User: The target is a bacterial protein containing a thioredoxin-like fold domain, and the binder is a 90-residue minibinder.

Target: MKISHMMLASVALLATACNAEKGGNTTTGPDVTANPVAAPNNGDWSTVVTKTAEGGYVMGNPNAKVKLVEFASLTCPHCAEFEETGAKALIDNYVKKGLVSWELRNFVRDPYDMTATLIARCGGEANFFGMTRTLFADQKNWIAKVQAADPAQMQALQSMTPAQQFSTIADIAGLKQFAAMRGVPRAKADQCLADEAEVNKLVQMNSDAASTYNIPGTPSFLINGTLVENAAAWEQLEPKIKEALAG

Starting binder: DEYDKLFDALAKIIDPDNKEALEEYKEAKRYYKELIKIFGNTKLGLNLLKDQFTMLLRRLAKKNPDVSPEEVEEIKEEIDKFFDEKIKEL

This is the structural model for those sequences.
């Protein structure tokens, strides 16, 4: 199965989200504090990562003028392409400088995505962006392991509970070893893959993305709460970021 | 199979002159059939499939200016009802 083909249609064609905030003093998350976050040493805001009440992880200055939200799927090829071609420029030119905060909200398409997402989130705030980056960079490889799995093994998933499915998928895809090499020991990964509360939160995050912002797929982006039309690649997104910074 | 009625409903709103929309539908159908086979017997799998059908509906409708909002809403209600009934049967 070519899971990646679903991503060709994940363009942000809908501009239905209307949650823009003027002034740029708030994030899209629950940054309810007015206290300034002290700039890190050397003024590098990319070292600041916080989990939001919406369930995403935000990198950068909580008082950034532009609050960028990305809805992303770990099984989406276009999301991996954005990470490969745009994430470094976004971080180096905007997030590090405190101009843009970048929140990634997981949008889980399927149980393979859920499995990888539970792994990505397992190490918490310090680990999330690094794990996510490497899962995207290795996407074709760990997905190929699922696609090459013994059909009988895949059939057996049908009779498992969701937690058993996630653990088995993680074994098939090599994700427990992947995580162990990256700061998440196997025992911790097993706990995260069985975390029903996190699964329920991720399901709620999908519902919020669909009902509040009417996203048509992944990647989709909000700038200051407003869905960005026709931006699924860095080259399309960056001009919109610059426009918002200028205004 | 029982999902064919949902796929058929979605096919009705494909702009026949939009090759990209047709290709997208064919790829989605192949992908969703695999998900249905493996994950269609759990509440989680059904909820994720419901999201996928809803997203495909939006993408196909966006690519066909002749589809009315009423038609989109009718198919959306059919998707919701189908999955709500499937979940109750578990």
């Amino acid at each position: 199965m070519k899971i990646s083909h679903m991503m060709l249609a994940s363009v942000a064609l809908l501009a239905t989200a209307c949650n823009a905030e003027k002034g740029g003093n708030t994030t899209t998350g629950p940054d309810v504090t007015a206290n300034p976050v002290a700039a890190p040493n050397n003024g590098d805001w990319s070292t600041v990562v916080t989990k939001t009440a919406e369930g995403g992880y935000v990198m950068g200055n909580p008082n950034a003028k532009v609050k960028l939200v990305e809805f992303a799927s770990l099984t989406c090829p276009h999301c991996a392409e954005f990470e490969e071609t745009g994430a470094k420029a976004l971080i180096d030119n905007y997030v590090k400088k405190g101009l843009v905060s970048w929140e990634l909200r997981n949008f889980v398409r399927d149980p393979y995505d859920m499995t990888a997402t539970l792994i990505a989130r397992c190490g918490g705030e310090a680990n999330f962006f690094g794990m996510t980056r490497t899962l995207f960079a290795d996407q074709k490889n760990w997905i190929a392991k699922v696609q090459a799995a013994d059909p009988a093994q895949m059939q057996a998933l049908q009779s498992m509970t969701p937690a058993q499915q996630f653990s088995t998928i993680a074994d098939i895809a090599g994700l427990k070893q992947f995580a162990a090499m990256r700061g998440v020991p196997r025992a911790k990964a097993d706990q995260c893959l069985a975390d029903e509360a996190e699964v329920n939160k991720l399901v709620q995050m999908n519902s919020d993305a669909a009902s509040t912002y009417n996203i048509p797929g992944t990647p989709s982006f909000l700038i200051n709460g407003t869905l960005v039309e026709n931006a699924a690649a860095w080259e399309q997104l960056e001009p919109k970021i610059k426009e918002a910074l200028a205004g | 199979d029982e999902y064919d009625k949902l796929f058929d409903a979605l096919a009705k709103i494909i702009d026949p002159d939009n090759k990209e929309a047709l290709e997208e539908y064919k790829e989605a159908k192949r992908y969703y059939k695999e998900l249905i086979k493996i994950f269609g017997n759990t509440k989680l799998g059904l909820n994720l499939l419901k999201d996928q059908f809803t997203m495909l509906l939006r993408r196909l409708a966006k690519k066909n200016p002749d589809v009315s909002p009423e038609e989109v809403e009718e198919i959306k209600e059919e998707i919701d009802k189908f999955f709500d009934e499937k979940i109750k049967e578990l």

Where do they meet?

Model: Binder helices 2 and 3 cover a largely hydrophobic target patch including P111, Y112, L157 and F166, and the target's loops at F107–D110 and N214–T218. All structures and binding changes here are predicted, not measured. Mutations are always in the binder; the residues they contact are the target's.

User: Does the F39L mutant bind more tightly than the parent sequence, our best design so far?

Model: No, far less tightly, as predicted. F39, in helix 2, lies against P111, Y112, L157, Q165 and I169. The smaller leucine keeps only P111 and the binder shifts, suggesting that the ring helps seat it.

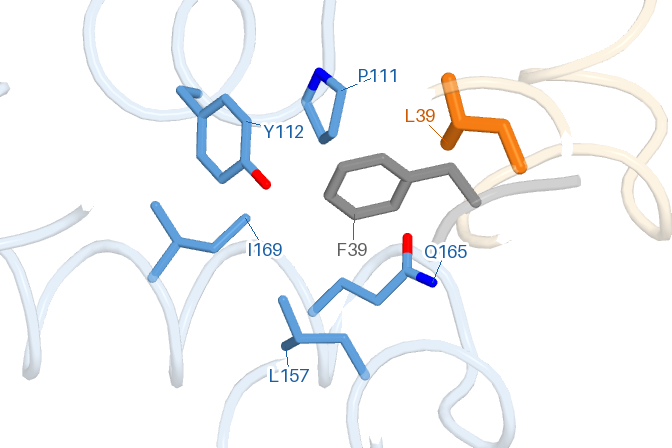
F39L beside target P111, Y112, L157, Q165 and I169, with the old side chain gray, the new one orange and target residues blue. Each close-up shows one of several predicted models, with close polar atoms joined by dashes; the text follows the consensus of the predictions, so the two can differ.

User: Following R59K, how does binding compare?

Model: It is predicted to be comparable. R59, in helix 3, rests on P216 and hydrogen-bonds to its backbone. Lysine only grazes P216 and the binder moves, so that bond seems dispensable.

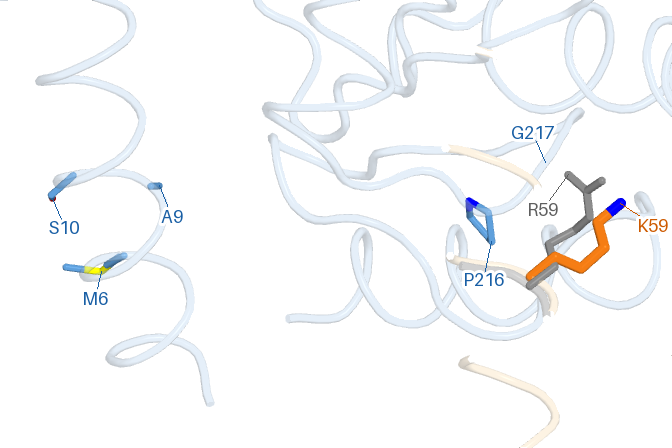
R59K near target P216 and G217.

User: Would R58I be an upgrade?

Model: No, the prediction is a wash. R58, in helix 3, hydrogen-bonds to N214 and the A210 backbone. Isoleucine cannot, but its nonpolar contact with N214 and P216 may compensate.

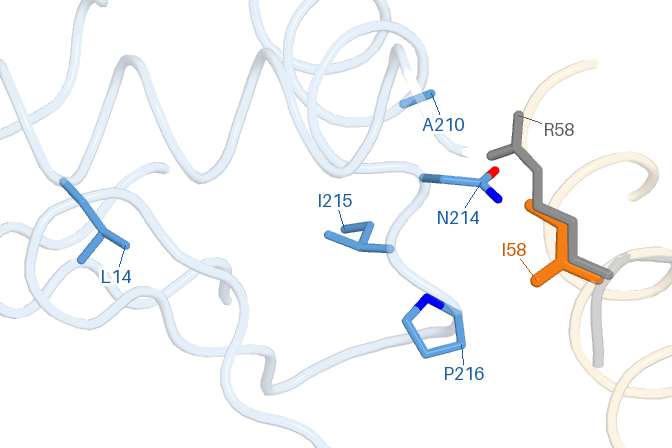
R58I near target A210, N214 and P216.

User: Does K63P tighten binding?

Model: No, modelled binding is about the same. Neither residue holds a target contact. Proline can disturb a helix, and nearby R59 loses its bond to P216, at no apparent cost.

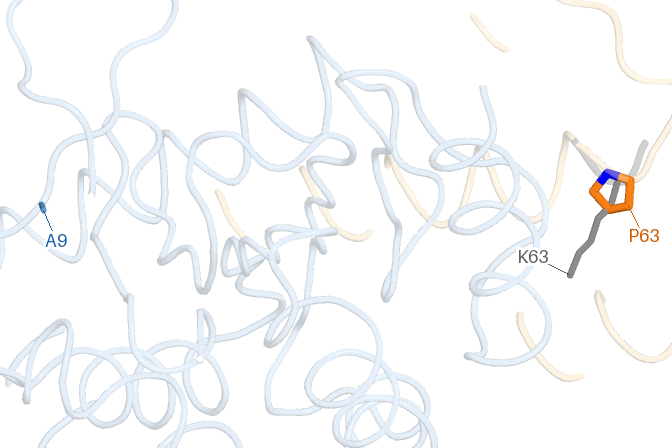
K63P near target A9.

User: How does E27Y with L48K compare?

Model: It is predicted to bind far worse. E27 has no steady contact, while L48, in helix 3, nestles against V108, D110 and P111. The mutant has no reliable placement to inspect, but burying a charge there is a plausible cause.

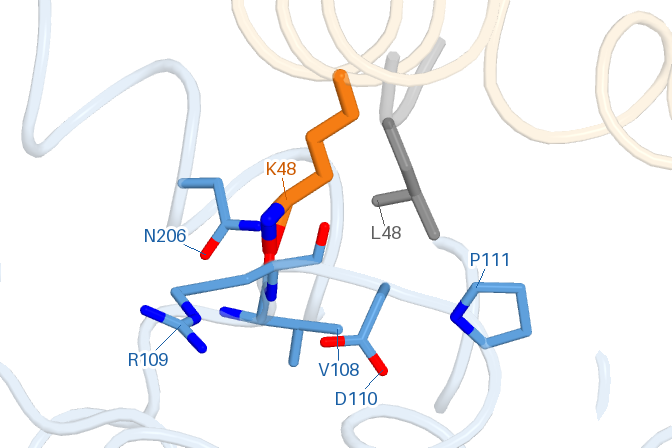
L48K near target V108, D110 and P111.

User: Suppose someone swaps in F39K and M55L. An upgrade?

Model: No, a large predicted downgrade. Lysine holds none of F39's contacts. M55, in helix 3, reaches F107, I215 and P216, whereas branched leucine keeps only F107. The binder shifts, and either loss could be responsible.

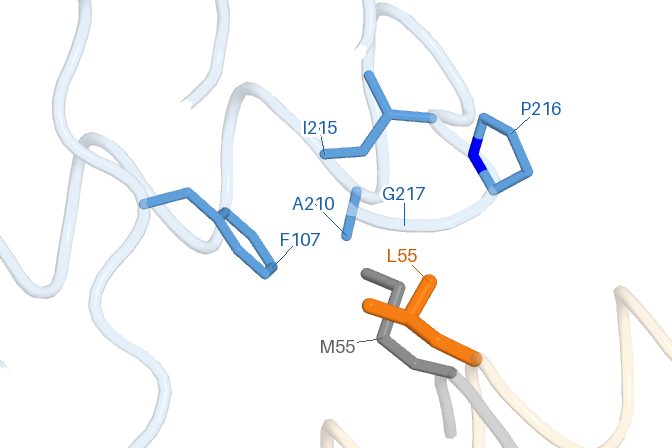
M55L near target F107, I215 and P216.

User: Does N41A bind more tightly?

Model: No, less tightly in the prediction. N41, in the loop between helices 2 and 3, only brushes Q158, and alanine has no steady contact. So small a change hardly explains the drop.

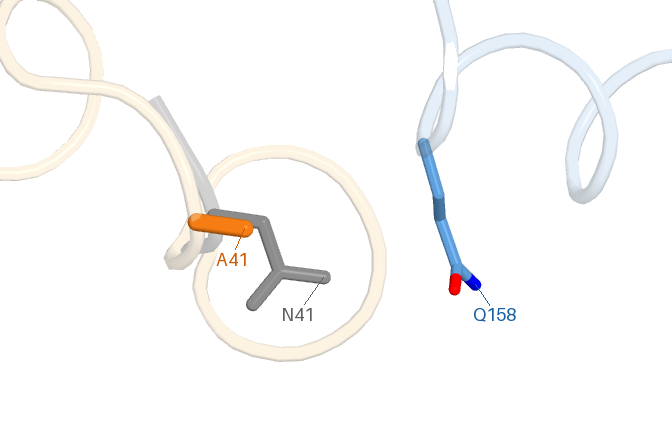
N41A near target Q158.

User: How does the binder fare after L44F and L48M?

Model: Far worse, by prediction. L44, in helix 3, meets P162, F166 and V199; phenylalanine trades V199 for P111. Methionine keeps L48's partners and adds R109. But the binder shifts, with M55 leaving I215 and R59 leaving P216, so the larger pair may lever the helix away.

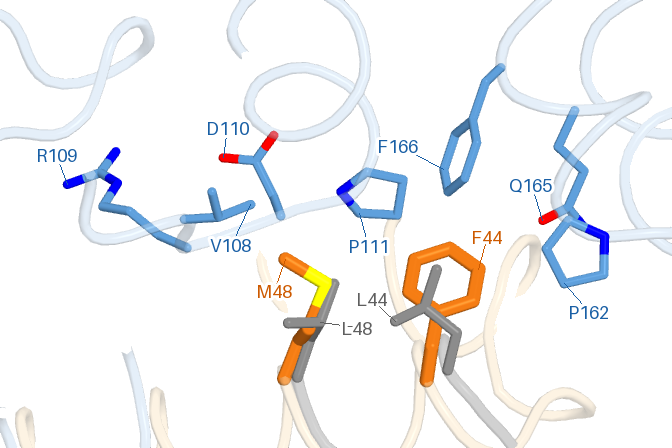
L44F and L48M near target V108, P111, P162 and F166.

User: Would F39L with R59Y be an upgrade?

Model: No, a predicted wash. L39 again keeps only P111, while Y59 contacts N19 and P216. In the shifted binder, D51 bonds to the S207 backbone and Y31 reaches L14. Since F39L alone fares far worse, tyrosine apparently compensates.

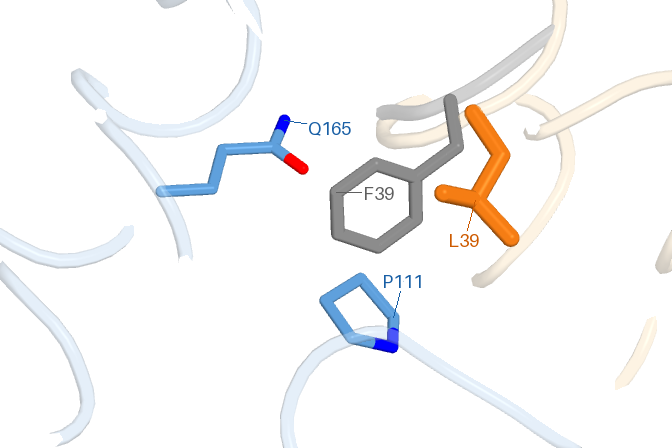
F39L near target P111 and Q165, with the old binder laid onto the new pose.

User: Does I38Q with L48V bind more tightly?

Model: No, far less tightly, as modelled. I38, in helix 2, leans on L157, while polar glutamine merely skims Y112, M154 and Q158. The shorter valine exchanges L48's partners for R109, and the binder shifts. Both mutations plausibly loosen hydrophobic packing.

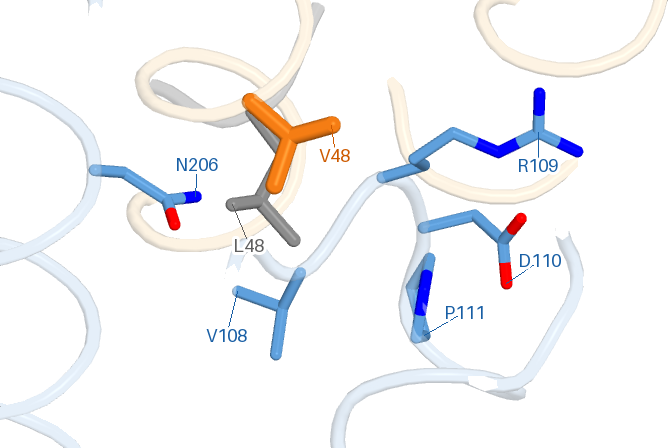
L48V near target V108, R109, D110 and P111.

User: Following E34D and F39Y, how does binding compare?

Model: It is predicted to be far worse. Position 34, in helix 2, goes from no steady contact to touching M6. Y39 contacts just D110 and P111, and the binder moves. The added hydroxyl may fit poorly where phenylalanine sits.

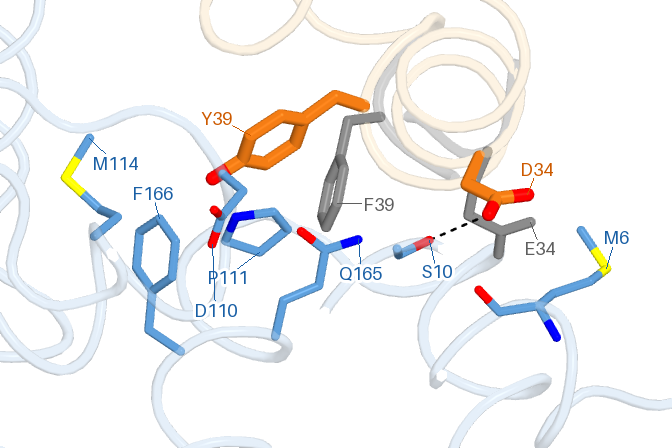
F39Y and E34D near target M6, D110 and P111, with the old binder laid onto the new pose.

User: Is Y32I with E34D an upgrade?

Model: No, computed binding is about level. Neither helix 2 position holds a contact before or after, though M55 loses I215 and P216. Tolerance of E34D here points toward F39Y as the previous mutant's problem.

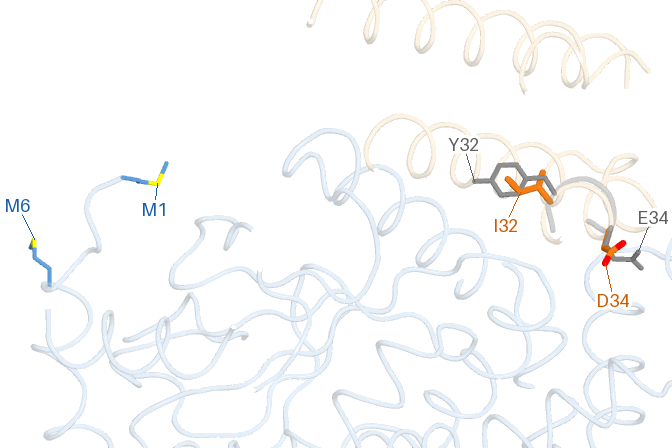
E34D and Y32I near target M1 and M6.

User: Does Q52N with R58H bind more tightly?

Model: Yes, more tightly in the prediction, and it becomes the parent sequence. In helix 3, N52 keeps glutamine's hydrogen bond to the R109 backbone, and H58 keeps arginine's to A210 and N214. D51 trades its N206 bond for the S207 backbone and gains contact with A210. The shorter side chains may let the helix settle closer.

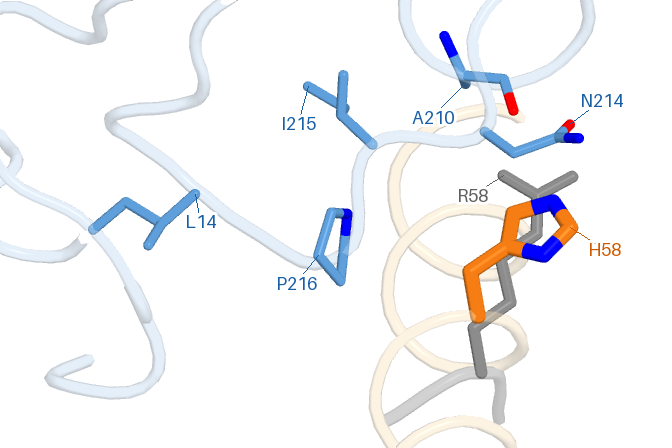
R58H near target A210, N214 and P216.

User: How does E24D with M55F compare with this parent sequence?

Model: It is predicted to bind far worse. Position 24 stays out of contact. F55 keeps methionine's partners, now F107, I215, P216 and G217, but D51 loses S207 and A210, and binder K76 loses its S211 bond. The rigid ring may prop the helix up.

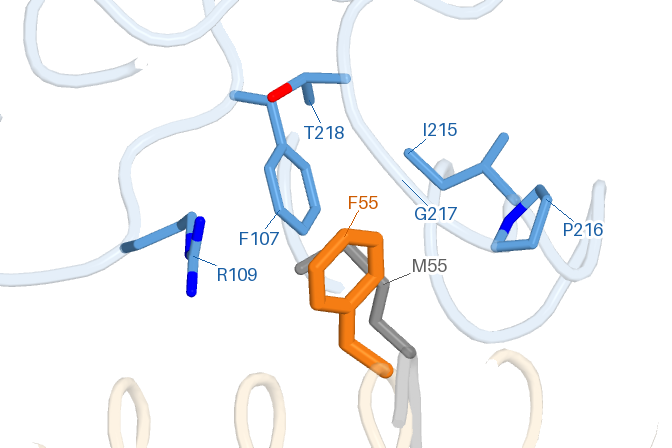
M55F near target F107, I215, P216 and G217.

User: Would going back with N52Q be an upgrade?

Model: No, a predicted downgrade. Glutamine still touches R109 but loses the backbone bond, and D51 lets go of S207 and A210. This isolates position 52: alongside H58, the shorter amide appears to fit better.

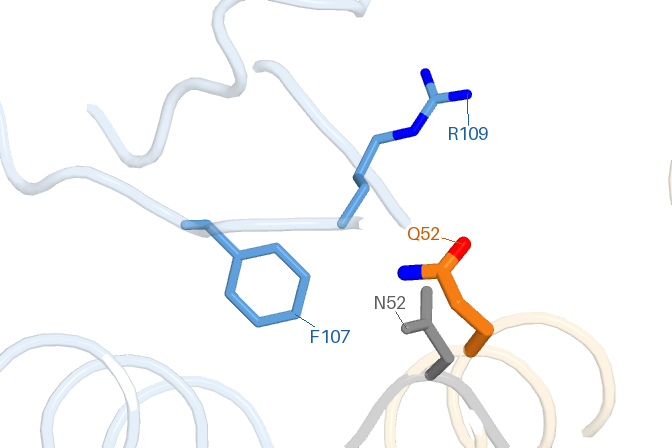
N52Q near target F107 and R109.

User: Does E34V with N52H tighten binding?

Model: No, predicted binding is far weaker. E34 has no steady contact, whereas N52 bonds to R109. The mutant's position on the target is uncertain, so crowding by the histidine ring is only a guess.

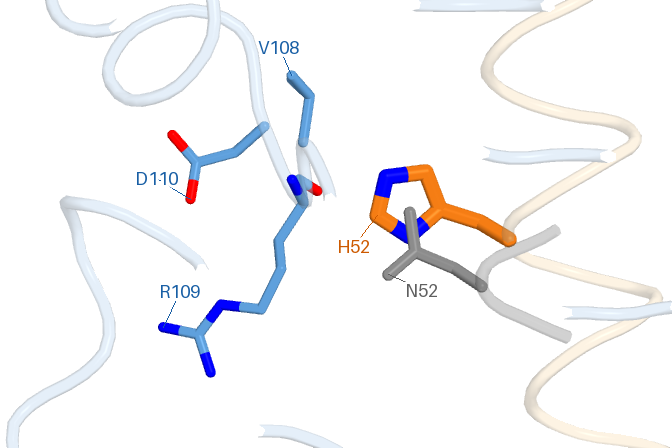
N52H near target V108, R109 and D110.

User: Following N18D and M55K, how does the binder compare?

Model: It is modelled to bind far worse. Loop position 18 remains out of contact. K55 keeps methionine's partners, and R59 loses its P216 bond. The likelier cost is a charge among nonpolar F107, I215 and P216, though the mutations aren't separated.

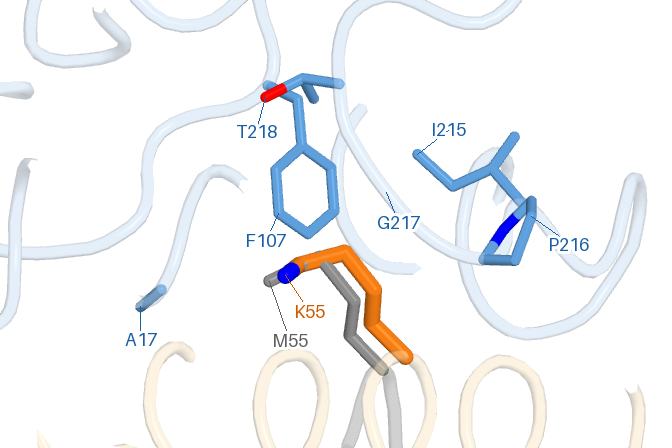
M55K near target F107, I215, P216 and G217.

User: Suppose someone swaps in G45M. An upgrade?

Model: Yes, a predicted upgrade, and it is carried forward. Glycine, in helix 3, has no steady contact; methionine reaches P111. F39 gains I169 and L48 gains V108, although L44 loses V199 and R59 its P216 bond. Methionine probably fills a gap, and it also favors a helix more than glycine does.

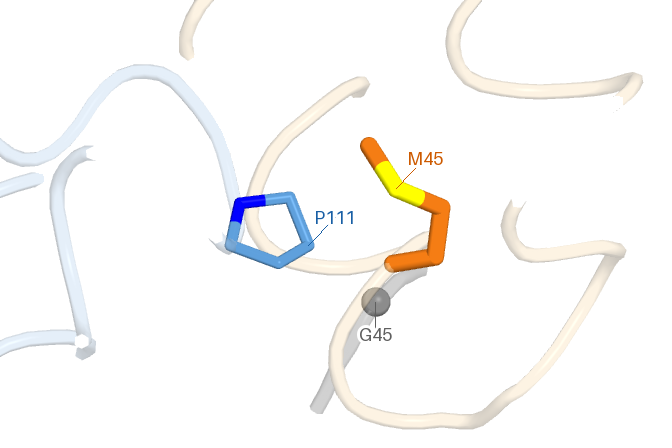
G45M beside target P111.

User: Which design is best overall?

Model: The one with G45M, Q52N and R58H. It is predicted to bind far better than the start, with a confidently modelled interface.

Final binder: DEYDKLFDALAKIIDPDNKEALEEYKEAKRYYKELIKIFGNTKLMLNLLKDNFTMLLHRLAKKNPDVSPEEVEEIKEEIDKFFDEKIKEL

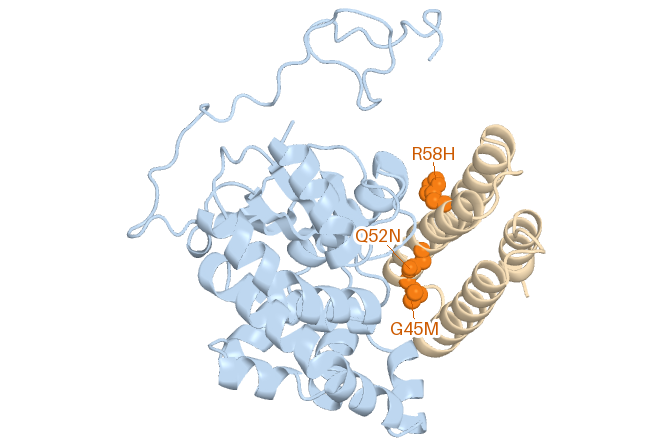
The final complex, with the target pale blue, the binder pale orange and the side chains that differ from the start as orange spheres.

User: What does this target want from a binder?

Model: The predictions favor well-fitted hydrophobic side chains around target P111: phenylalanine at binder position 39, methionine at 45 and leucines at 44 and 48. They also favor flexible, uncharged methionine at 55, against F107, I215 and P216. The case for 44, 48 and 55 rests on paired mutations.

The favored polar contacts reach the target's backbone: N52 to R109, D51 to S207 and H58 to A210. Positions 58, 59 and 63 tolerate some variety, while N41 seems worth keeping.

The predictions argue against charges at 39, 48 and 55, resizing those hydrophobic residues without compensation, and anything larger than asparagine at 52.